# Substitutions in a Three-Helix Minibinder Against a Tropism Determinant-Like Domain

## The target and its site

The target was a major tropism determinant N-terminal domain-containing protein from Alphaproteobacteria; the sequence used may be a single domain of it.

Target sequence: MANTDAAFGLKPIRYRDGAPYNGAVKRYYIGTGDSNNLFIGDVVALSGSGDSATGVPGIVRHTAGAGSSAGDGPVGVVMGFENLTSDNLSRTYRPASTAMFVFVADSPNLVFIAQEDSDTSTLDQDDIGLNANIVIGTGSTTTGVSAVEIDSNTAATTATLDLRILGLHRRPDNEIGTNAIWEVMLNNHPWLSLEGE

The binder was a 76-residue minibinder with three helices.

Starting design: HSDEEINRGFDVHIEVFREVLRILRARKAAGEDPEYADSKIKQAEDMIDILKRNRGRKDVTPIFQAANSIAFFLLD

A model of the two together, with the target as the first chain:
């Protein structure tokens, strides 16, 4: 039986204590300085600044593997956009270099599911508890949905990697092997770090 | 928002769910569990019908935001 190859970014499913994800998000700001498209399910990191008019904290699209064990890893996952309000009701994603407010699932206790990219290698039961980077695919400008995956080839004990692997997602037609869906948490989350940004 | 912008918004979000349907049907054809796939296909079809029925409304931002969220949760 083969797993379906269809990336969807990171999707929150529950909190670490077992409570189902309740839809909670926080508002963040992405400024014109981020030249990347941003899709629902993309991983974001703190920009180190914010919107000067409102004080809302700033984000950028997370660069794969850019964090450190000092708490500058990813802060959350895009769940939506408050205002695609530049008079363009037709937007399903944030276009490159466009300022807007973004709804982010930013609890450090969230568990997400994501598909592994299975490039070069696949994850198995021996990778549970290891860390791994994301790989940033090309999101869909039609659906607005992310193509972020787990970078299977990066699974290691290395402290600076983006994600922690928790286990295989229990679902019909999901089994260990190519394109498997795994449960992960964000690693080095800035809202849990000992150092400030 | 102008009537033209609103109509374009509905057209785009309907096309989102047509693309979602294409993907879901391709997954089913590739061997995804039929009961799981059919449930998601039904939801995407229902979203198209909902969007079509609401085309005359003027307060559309919540409708389009909900549509984007649903598309995301169908494509897993």

The site combined strand residues, among them Lys11, Met79, Phe81 and Phe103, with loops carrying Phe8, Leu89, Ser90, Thr92, Thr143 and Arg171. It therefore offered greasy patches, exposed backbone and positive charge. On the binder, helix 1 faced the Leu89 and Thr143 loops, helix 2 approached Arg171, and helix 3 ran from Leu89 to Lys11.

No binding was measured: structures and effects alike are a prediction model's output. Each variant was compared with the working design, which changed only when a variant was predicted to bind better.

## Leucine in place of Glu5 and glutamine in place of Val60

This variant's predicted affinity fell sharply, and the working design stayed as it was. In helix 1, the binder's Glu5 had sat near the target's Asp87, a like charge that leucine would remove. In helix 3, Val60 had rested against the target's Leu89. The model placed neither new side chain reliably. Polar glutamine probably suits greasy Leu89 poorly, but the two effects were not separated.

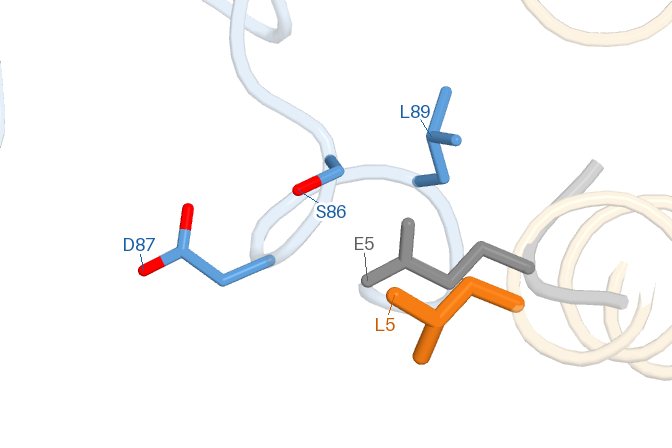
Close-up of leucine in place of Glu5, with the old side chain gray, the new one orange and target residues Ser86, Asp87 and Leu89 blue. The close-ups each come from a single predicted structure, whose polar contacts are dashed; the description keeps to bonds found in a majority of the models.

## Glutamine in place of Glu19 and leucine in place of Asp33

Binding was predicted to weaken greatly, so neither substitution was kept. Glu19, in helix 1, had lain against the target's Thr142 and Thr143; Asp33, in the loop after it, had used its backbone to hydrogen-bond the target's Asp173. No dependable placement emerged for the variant. The earlier contacts do not clearly explain so large a loss.

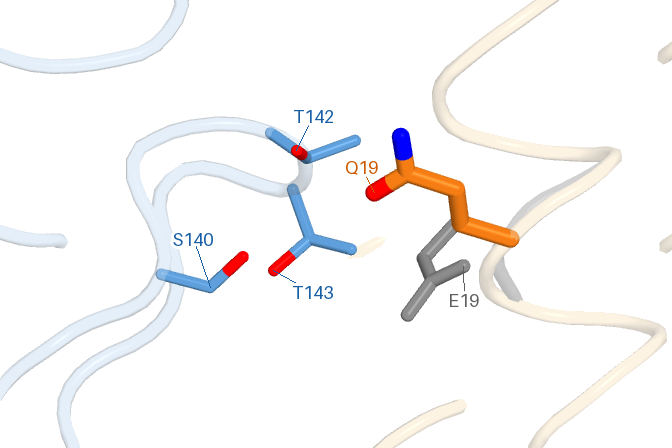
Close-up of glutamine in place of Glu19, laid onto the earlier design's pose, with target residues Ser140, Thr142 and Thr143.

## Aspartate in place of Glu5 and asparagine in place of Val60

Predicted affinity again dropped by a large margin, leaving the working design unchanged. Aspartate kept the negative charge near the target's Asp87, while asparagine replaced the valine that had met Leu89. The new contacts could not be modelled with confidence. As with glutamine, a polar group at position 60 is a plausible cause, though position 5 had changed too.

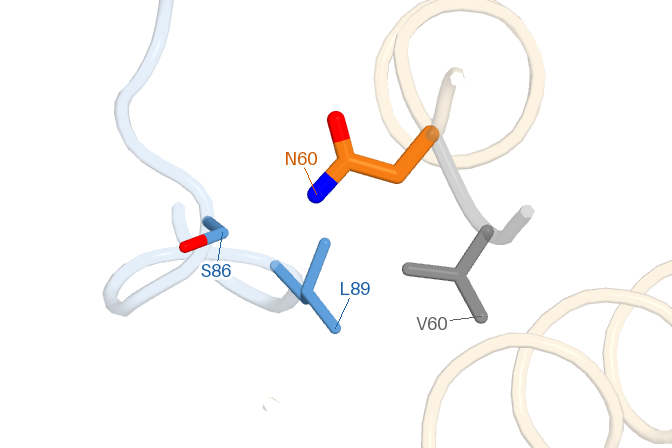
Close-up of asparagine in place of Val60, with target residues Ser86 and Leu89.

## Tyrosine in place of Gly9 and glutamine in place of Tyr36

The pair was predicted to weaken binding severely and was dropped. Gly9, in helix 1, had made only slight contact with the target's Leu89 and Ser90. Tyr36, in helix 2, had both hydrogen-bonded and lain against the target's Arg171. The variant's pose was unreliable. Glutamine lacks the aromatic ring that Tyr36 offered Arg171, which may have mattered, but the bulky tyrosine at position 9 could equally be responsible.

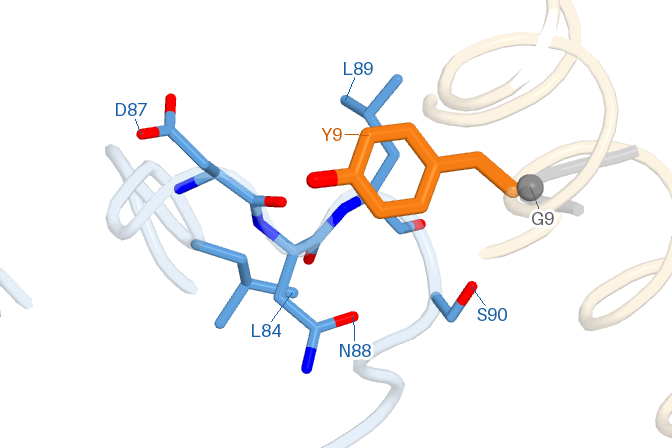
Close-up of tyrosine in place of Gly9, laid onto the earlier design's pose, with target residues Leu84, Asp87, Asn88, Leu89 and Ser90.

## Leucine in place of Ile6 and arginine in place of Tyr36

Predicted affinity fell, less drastically than in the preceding variants, and the working design stood. Ile6, in helix 1, had only grazed the target's Leu89, whereas Tyr36 had engaged Arg171 as described above. No trustworthy arrangement was obtained. Arginine would bring positive charge towards the target's own arginine, a likely source of repulsion, although the change at position 6 came with it.

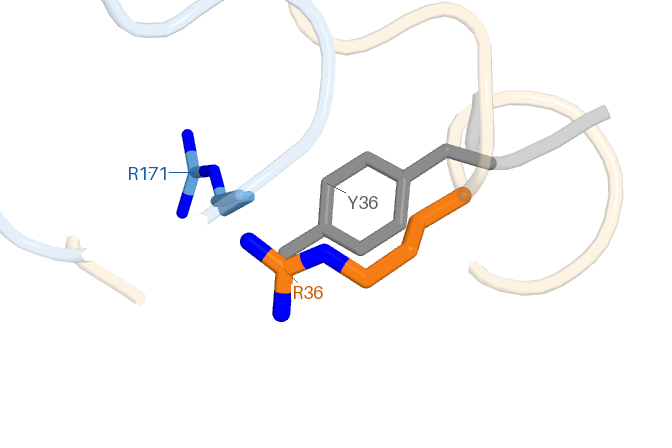
Close-up of arginine in place of Tyr36, laid onto the earlier design's pose, with target residue Arg171.

## Isoleucine in place of Arg27 and phenylalanine in place of Leu75

A large loss of binding was predicted, and both substitutions were discarded. Arg27, near the end of helix 1, had touched the target's Thr4; Leu75, in the C-terminal loop, had leaned on Thr143. The model could not settle the variant's interface. Those modest contacts do not account for the size of the fall.

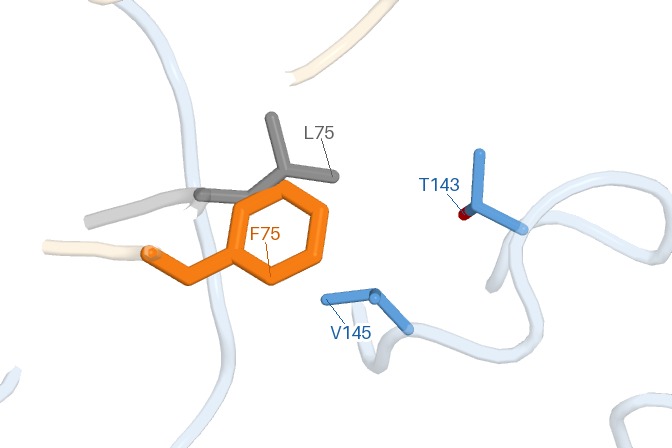
Close-up of phenylalanine in place of Leu75, with target residues Thr143 and Val145.

## Threonine in place of Val12 and glutamine in place of Ser69

Predicted affinity rose, and both substitutions passed into the working design. In helix 1, Thr12 kept the contact with the target's Ser90 that Val12 had made. In helix 3, Ser69 had scarcely met Met79, whereas the side chain of Gln69 hydrogen-bonded to that residue's backbone. The longer polar side chain may have helped by reaching this backbone, but the two changes were never tested apart.

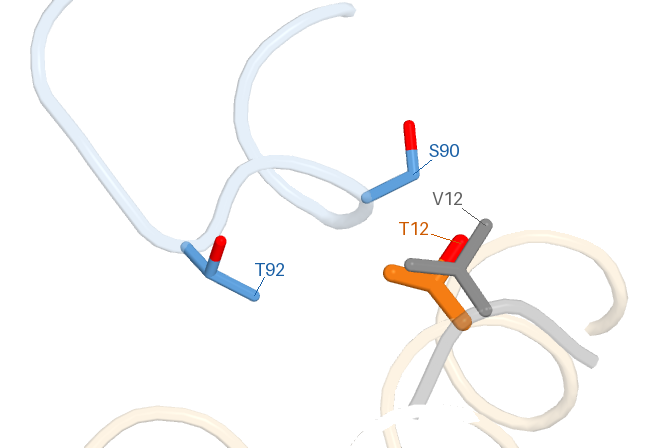
Close-up of threonine in place of Val12, with target residues Ser90 and Thr92.

## Proline in place of Glu19 and asparagine in place of Phe72

This combination was predicted to weaken binding heavily, and the working design was retained. Glu19 had rested on the target's Thr142 and Thr143. Phe72, in helix 3, had filled a patch formed by Lys11, Ile40, Gly41, Met79 and Val145. No confident model of the new contacts resulted. Asparagine is too small and polar to replace that ring, but proline, which disrupts helices, may have done as much harm.

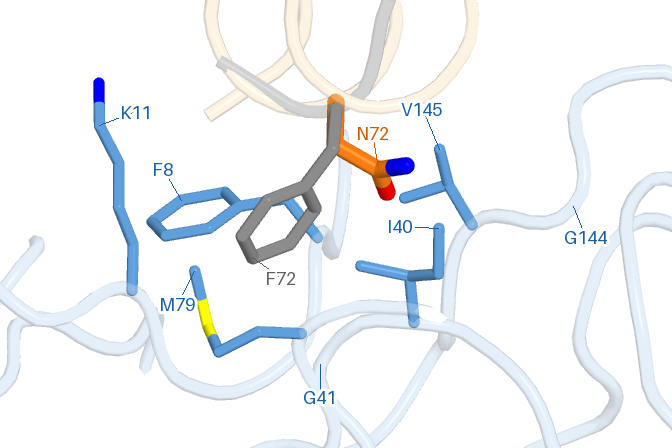
Close-up of asparagine in place of Phe72, laid onto the earlier design's pose, with target residues Phe8, Lys11, Ile40, Gly41, Met79, Gly144 and Val145.

## Arginine in place of Phe64 and glutamate in place of Asp76

Computed binding deteriorated greatly, so neither change went forward. Phe64, in helix 3, had covered the target's Leu89. Asp76, the binder's last residue, had formed salt bridges with Lys11 and Arg171, touched Phe8, and hydrogen-bonded Arg171 through its backbone. The variant's placement was uncertain. Since glutamate preserves the charge, arginine's poor match to Leu89 is one possible cause, but glutamate's extra length cannot be excluded.

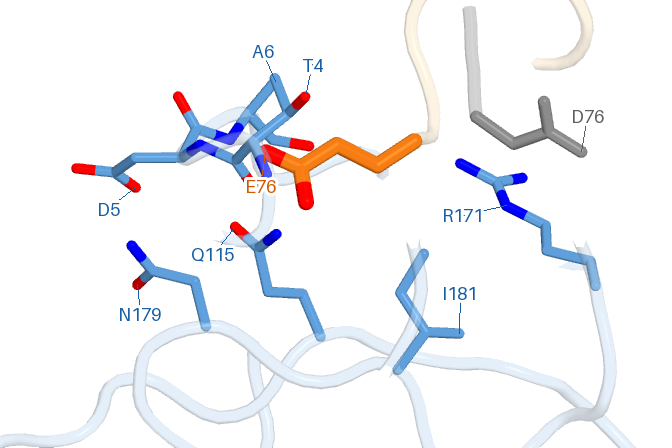
Close-up of glutamate in place of Asp76, laid onto the earlier design's pose, with target residues Thr4, Asp5, Ala6, Gln115, Arg171, Asn179 and Ile181.

## Aspartate in place of Val16 and histidine in place of Asp76

The predicted loss was large, and the working design remained in place. Val16, in helix 1, had lightly touched the target's Thr92, Thr142 and Thr143, while Asp76 had held the salt bridges with Lys11 and Arg171. The model offered no firm view of the replacements. Histidine cannot supply aspartate's negative charge, which probably counted against it; aspartate at position 16 may also have contributed.

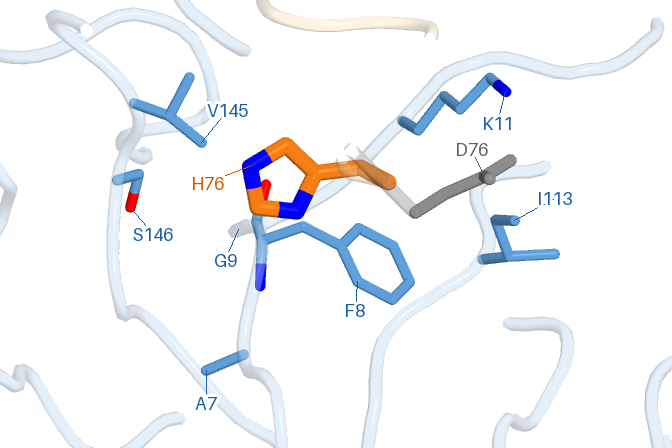
Close-up of histidine in place of Asp76, laid onto the earlier design's pose, with target residues Ala7, Phe8, Gly9, Lys11, Ile113, Val145 and Ser146.

## Serine in place of Gln69 and glutamine in place of Asp76

Predicted affinity collapsed once more, and Gln69 and Asp76 both stayed. Serine restored the original residue at position 69, giving up the side chain that had bonded to the target's Met79 backbone. Glutamine removed the charge that had paired with Lys11 and Arg171. The new interface was not resolved reliably. Because the starting design had carried Ser69, suspicion falls more on the lost charge, though no variant isolated it.

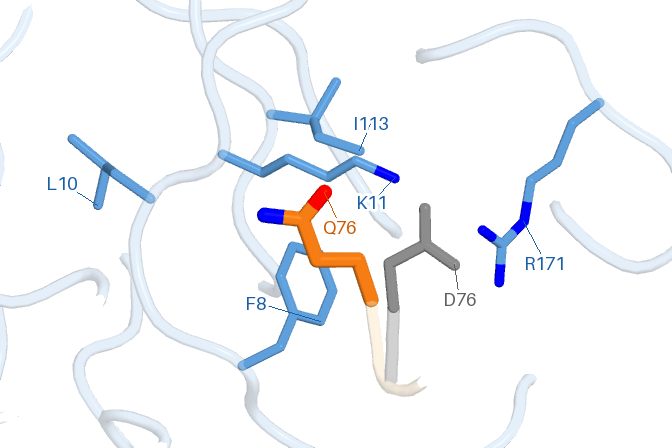
Close-up of glutamine in place of Asp76, laid onto the earlier design's pose, with target residues Phe8, Leu10, Lys11, Ile113 and Arg171.

## Methionine in place of Gln65

This single substitution left predicted affinity essentially unchanged and was not adopted. The side chain of Gln65, in helix 3, had hydrogen-bonded to the target's Phe81 backbone; Met65 instead lay against Phe103. Elsewhere, Asn68 gained contact with Thr92 and Glu19 lost Thr143. The new greasy contact may have offset the lost hydrogen bond.

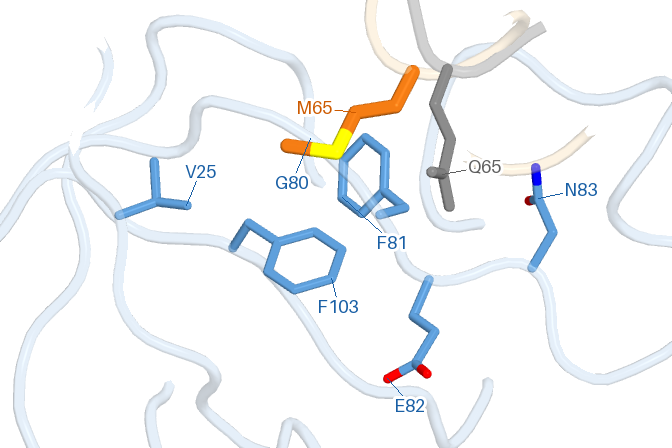
Close-up of methionine in place of Gln65, with target residues Val25, Gly80, Phe81, Glu82, Asn83 and Phe103.

## Phenylalanine in place of Gly31 and isoleucine in place of Val60

Binding was predicted to weaken, and the working design did not change. In the loop after helix 1, Gly31 had brushed the target's Met1; Phe31 made an equally slight contact with Thr4. Ile60 still covered Leu89. Val16, Gln65 and Phe73 gained contacts with Thr92, Phe103 and Tyr21 respectively. However, His13 and Gln65 lost hydrogen bonds to the backbones of Leu89 and Phe81, and Phe64 left Leu89. Those losses may have outweighed the gains.

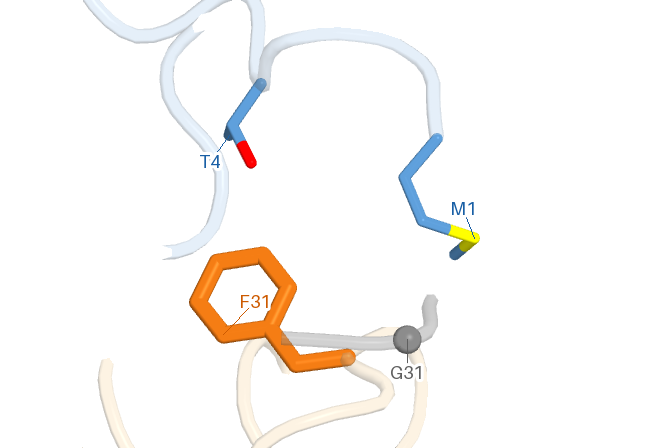
Close-up of phenylalanine in place of Gly31, with target residues Met1 and Thr4.

## Isoleucine in place of Val16 and leucine in place of Gln65

Predicted affinity fell far below that of the working design, which was kept. Ile16 pressed on the target's Thr92, and Leu65 met Gly80 and Phe103 but lost the bond to the Phe81 backbone. Thr61 and Gln69 gained contacts with Phe103 and Met79. In exchange, His13 lost its bond to the Leu89 backbone, Glu19 left Thr143 and Val60 left Leu89. Methionine had also lost the Phe81 bond without a net penalty, so that loss alone seems an insufficient explanation.

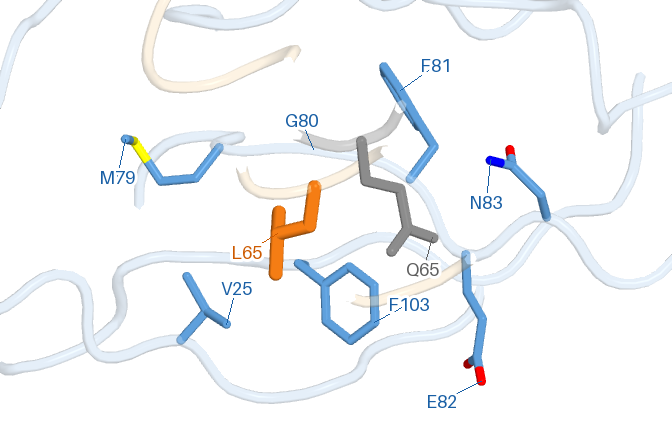
Close-up of leucine in place of Gln65, with target residues Val25, Met79, Gly80, Phe81, Glu82, Asn83 and Phe103.

## Threonine in place of His13 and leucine in place of Thr61

The variant was predicted to bind less well, and neither substitution was retained. In helix 1, Thr13 exchanged His13's bond to the target's Leu89 backbone for one to Ser90. In helix 3, Leu61 only skimmed Leu89. Phe64 gained Ser90, and Asn68 bonded to the Arg91 backbone, but Val60 left Leu89 and Gln65 lost the Phe81 backbone. Weaker engagement around Leu89 may explain the decline.

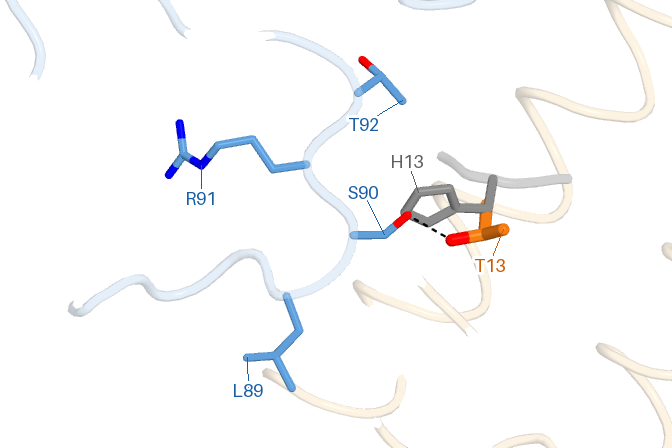
Close-up of threonine in place of His13, with target residues Leu89, Ser90, Arg91 and Thr92.

## Alanine in place of Val16

Predicted affinity rose with this lone substitution, and Ala16 joined the working design. Like Val16, it made only light contact with the target's Thr92, Thr142 and Thr143. Meanwhile His13 lost its bond to the Leu89 backbone and Val60 moved off Leu89. The contacts therefore do not explain the gain; a smaller side chain may simply fit better here.

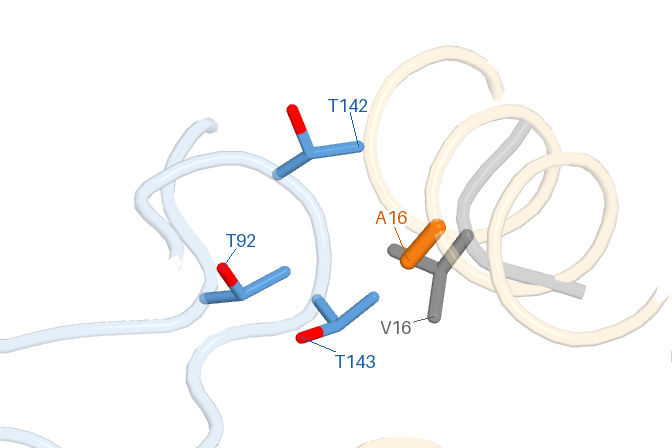
Close-up of alanine in place of Val16, with target residues Thr92, Thr142 and Thr143.

## Glycine in place of Ala16 and isoleucine in place of Phe64

Binding was predicted to weaken, so Ala16 and Phe64 were retained. Gly16 still grazed the target's Thr142 and Thr143 but no longer reached Thr92, and Ile64 remained against Leu89. His13, Val20 and Leu75 gained contacts with Thr92, Thr143 and Val145. Glycine tends to loosen helices, which may have cancelled those gains, though the lost aromatic ring is an alternative.

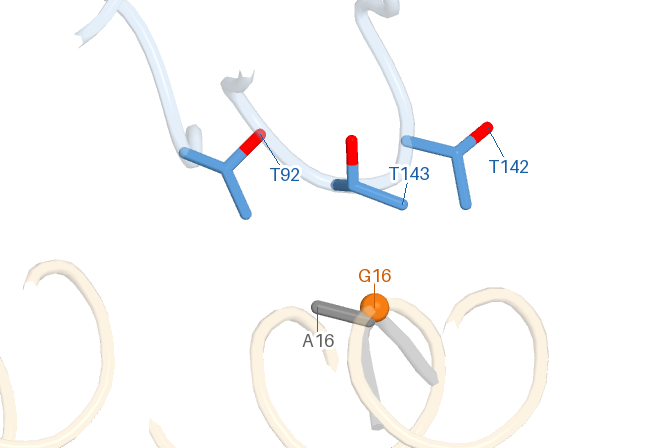
Close-up of glycine in place of Ala16, with target residues Thr92, Thr142 and Thr143.

## Arginine in place of His13 and alanine in place of Glu32

This pair was predicted to strengthen binding, and both substitutions entered the working design. His13 had by then made only faint contact with the target's Leu89, Arg91 and Thr92; the side chain of Arg13 hydrogen-bonded to the backbones of Leu89 and Arg91. In the loop after helix 1, Ala32 touched Asp173 as lightly as Glu32 had. Asn68 lost Ile40. Arginine's longer polar side chain may have helped, but alanine's share is unknown.

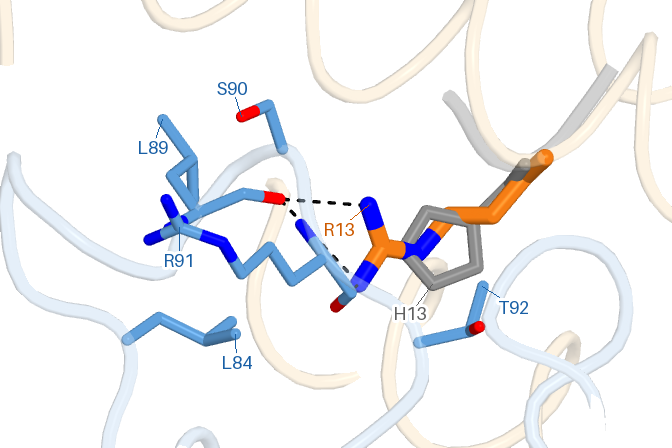
Close-up of arginine in place of His13, with target residues Leu84, Leu89, Ser90, Arg91 and Thr92.

## The final design

The last working design was the best overall, with predicted affinity far above the start. It carried Thr12, Arg13, Ala16, Ala32 and Gln69, and its interface was modelled confidently.

Final design: HSDEEINRGFDTRIEAFREVLRILRARKAAGADPEYADSKIKQAEDMIDILKRNRGRKDVTPIFQAANQIAFFLLD

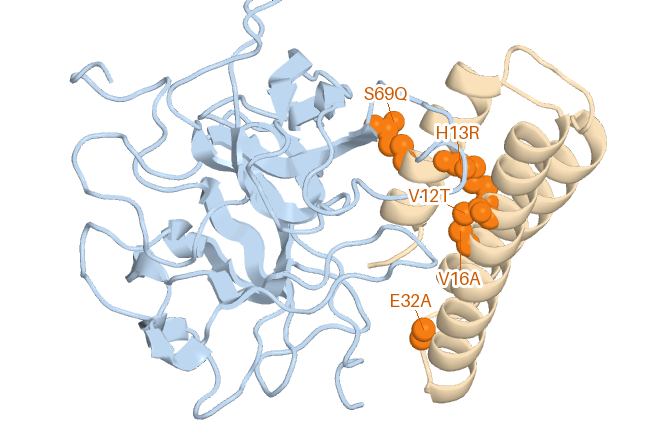
The whole final complex, with the target pale blue, the binder pale orange and the side chains that differ from the start shown as orange spheres.

## What this target wants from a binder

The predictions favored a greasy helix 3 flanked by polar and charged contacts. Phe72 and Phe73 covered the target's Lys11 and Met79 region, while Phe64 served Leu84 and Leu89. Large hydrophobic side chains are the sensible choice at these positions, although only 64 and 72 were varied, always alongside another change. Position 60 appears to prefer a hydrophobic residue: both polar replacements accompanied large predicted losses, but position 5 changed each time.

Exposed target backbone favored side chains that can hydrogen-bond, such as Arg13 and Gln69. Gln65 did the same, yet methionine matched it, so that bond seems useful rather than essential. At position 16, small alanine was predicted to surpass valine; glycine, isoleucine and aspartate fared worse in combinations.

At the C-terminus, Asp76 answered the positive charges of Lys11 and Arg171. Glutamate, histidine and glutamine all coincided with severe predicted losses, so aspartate is best kept, with the caveat that each had a partner. Tyr36 likewise merits keeping beside Arg171. The predictions advise against polar groups facing Leu89, added positive charge near Arg171 and proline within helix 1, though none of these was tested alone.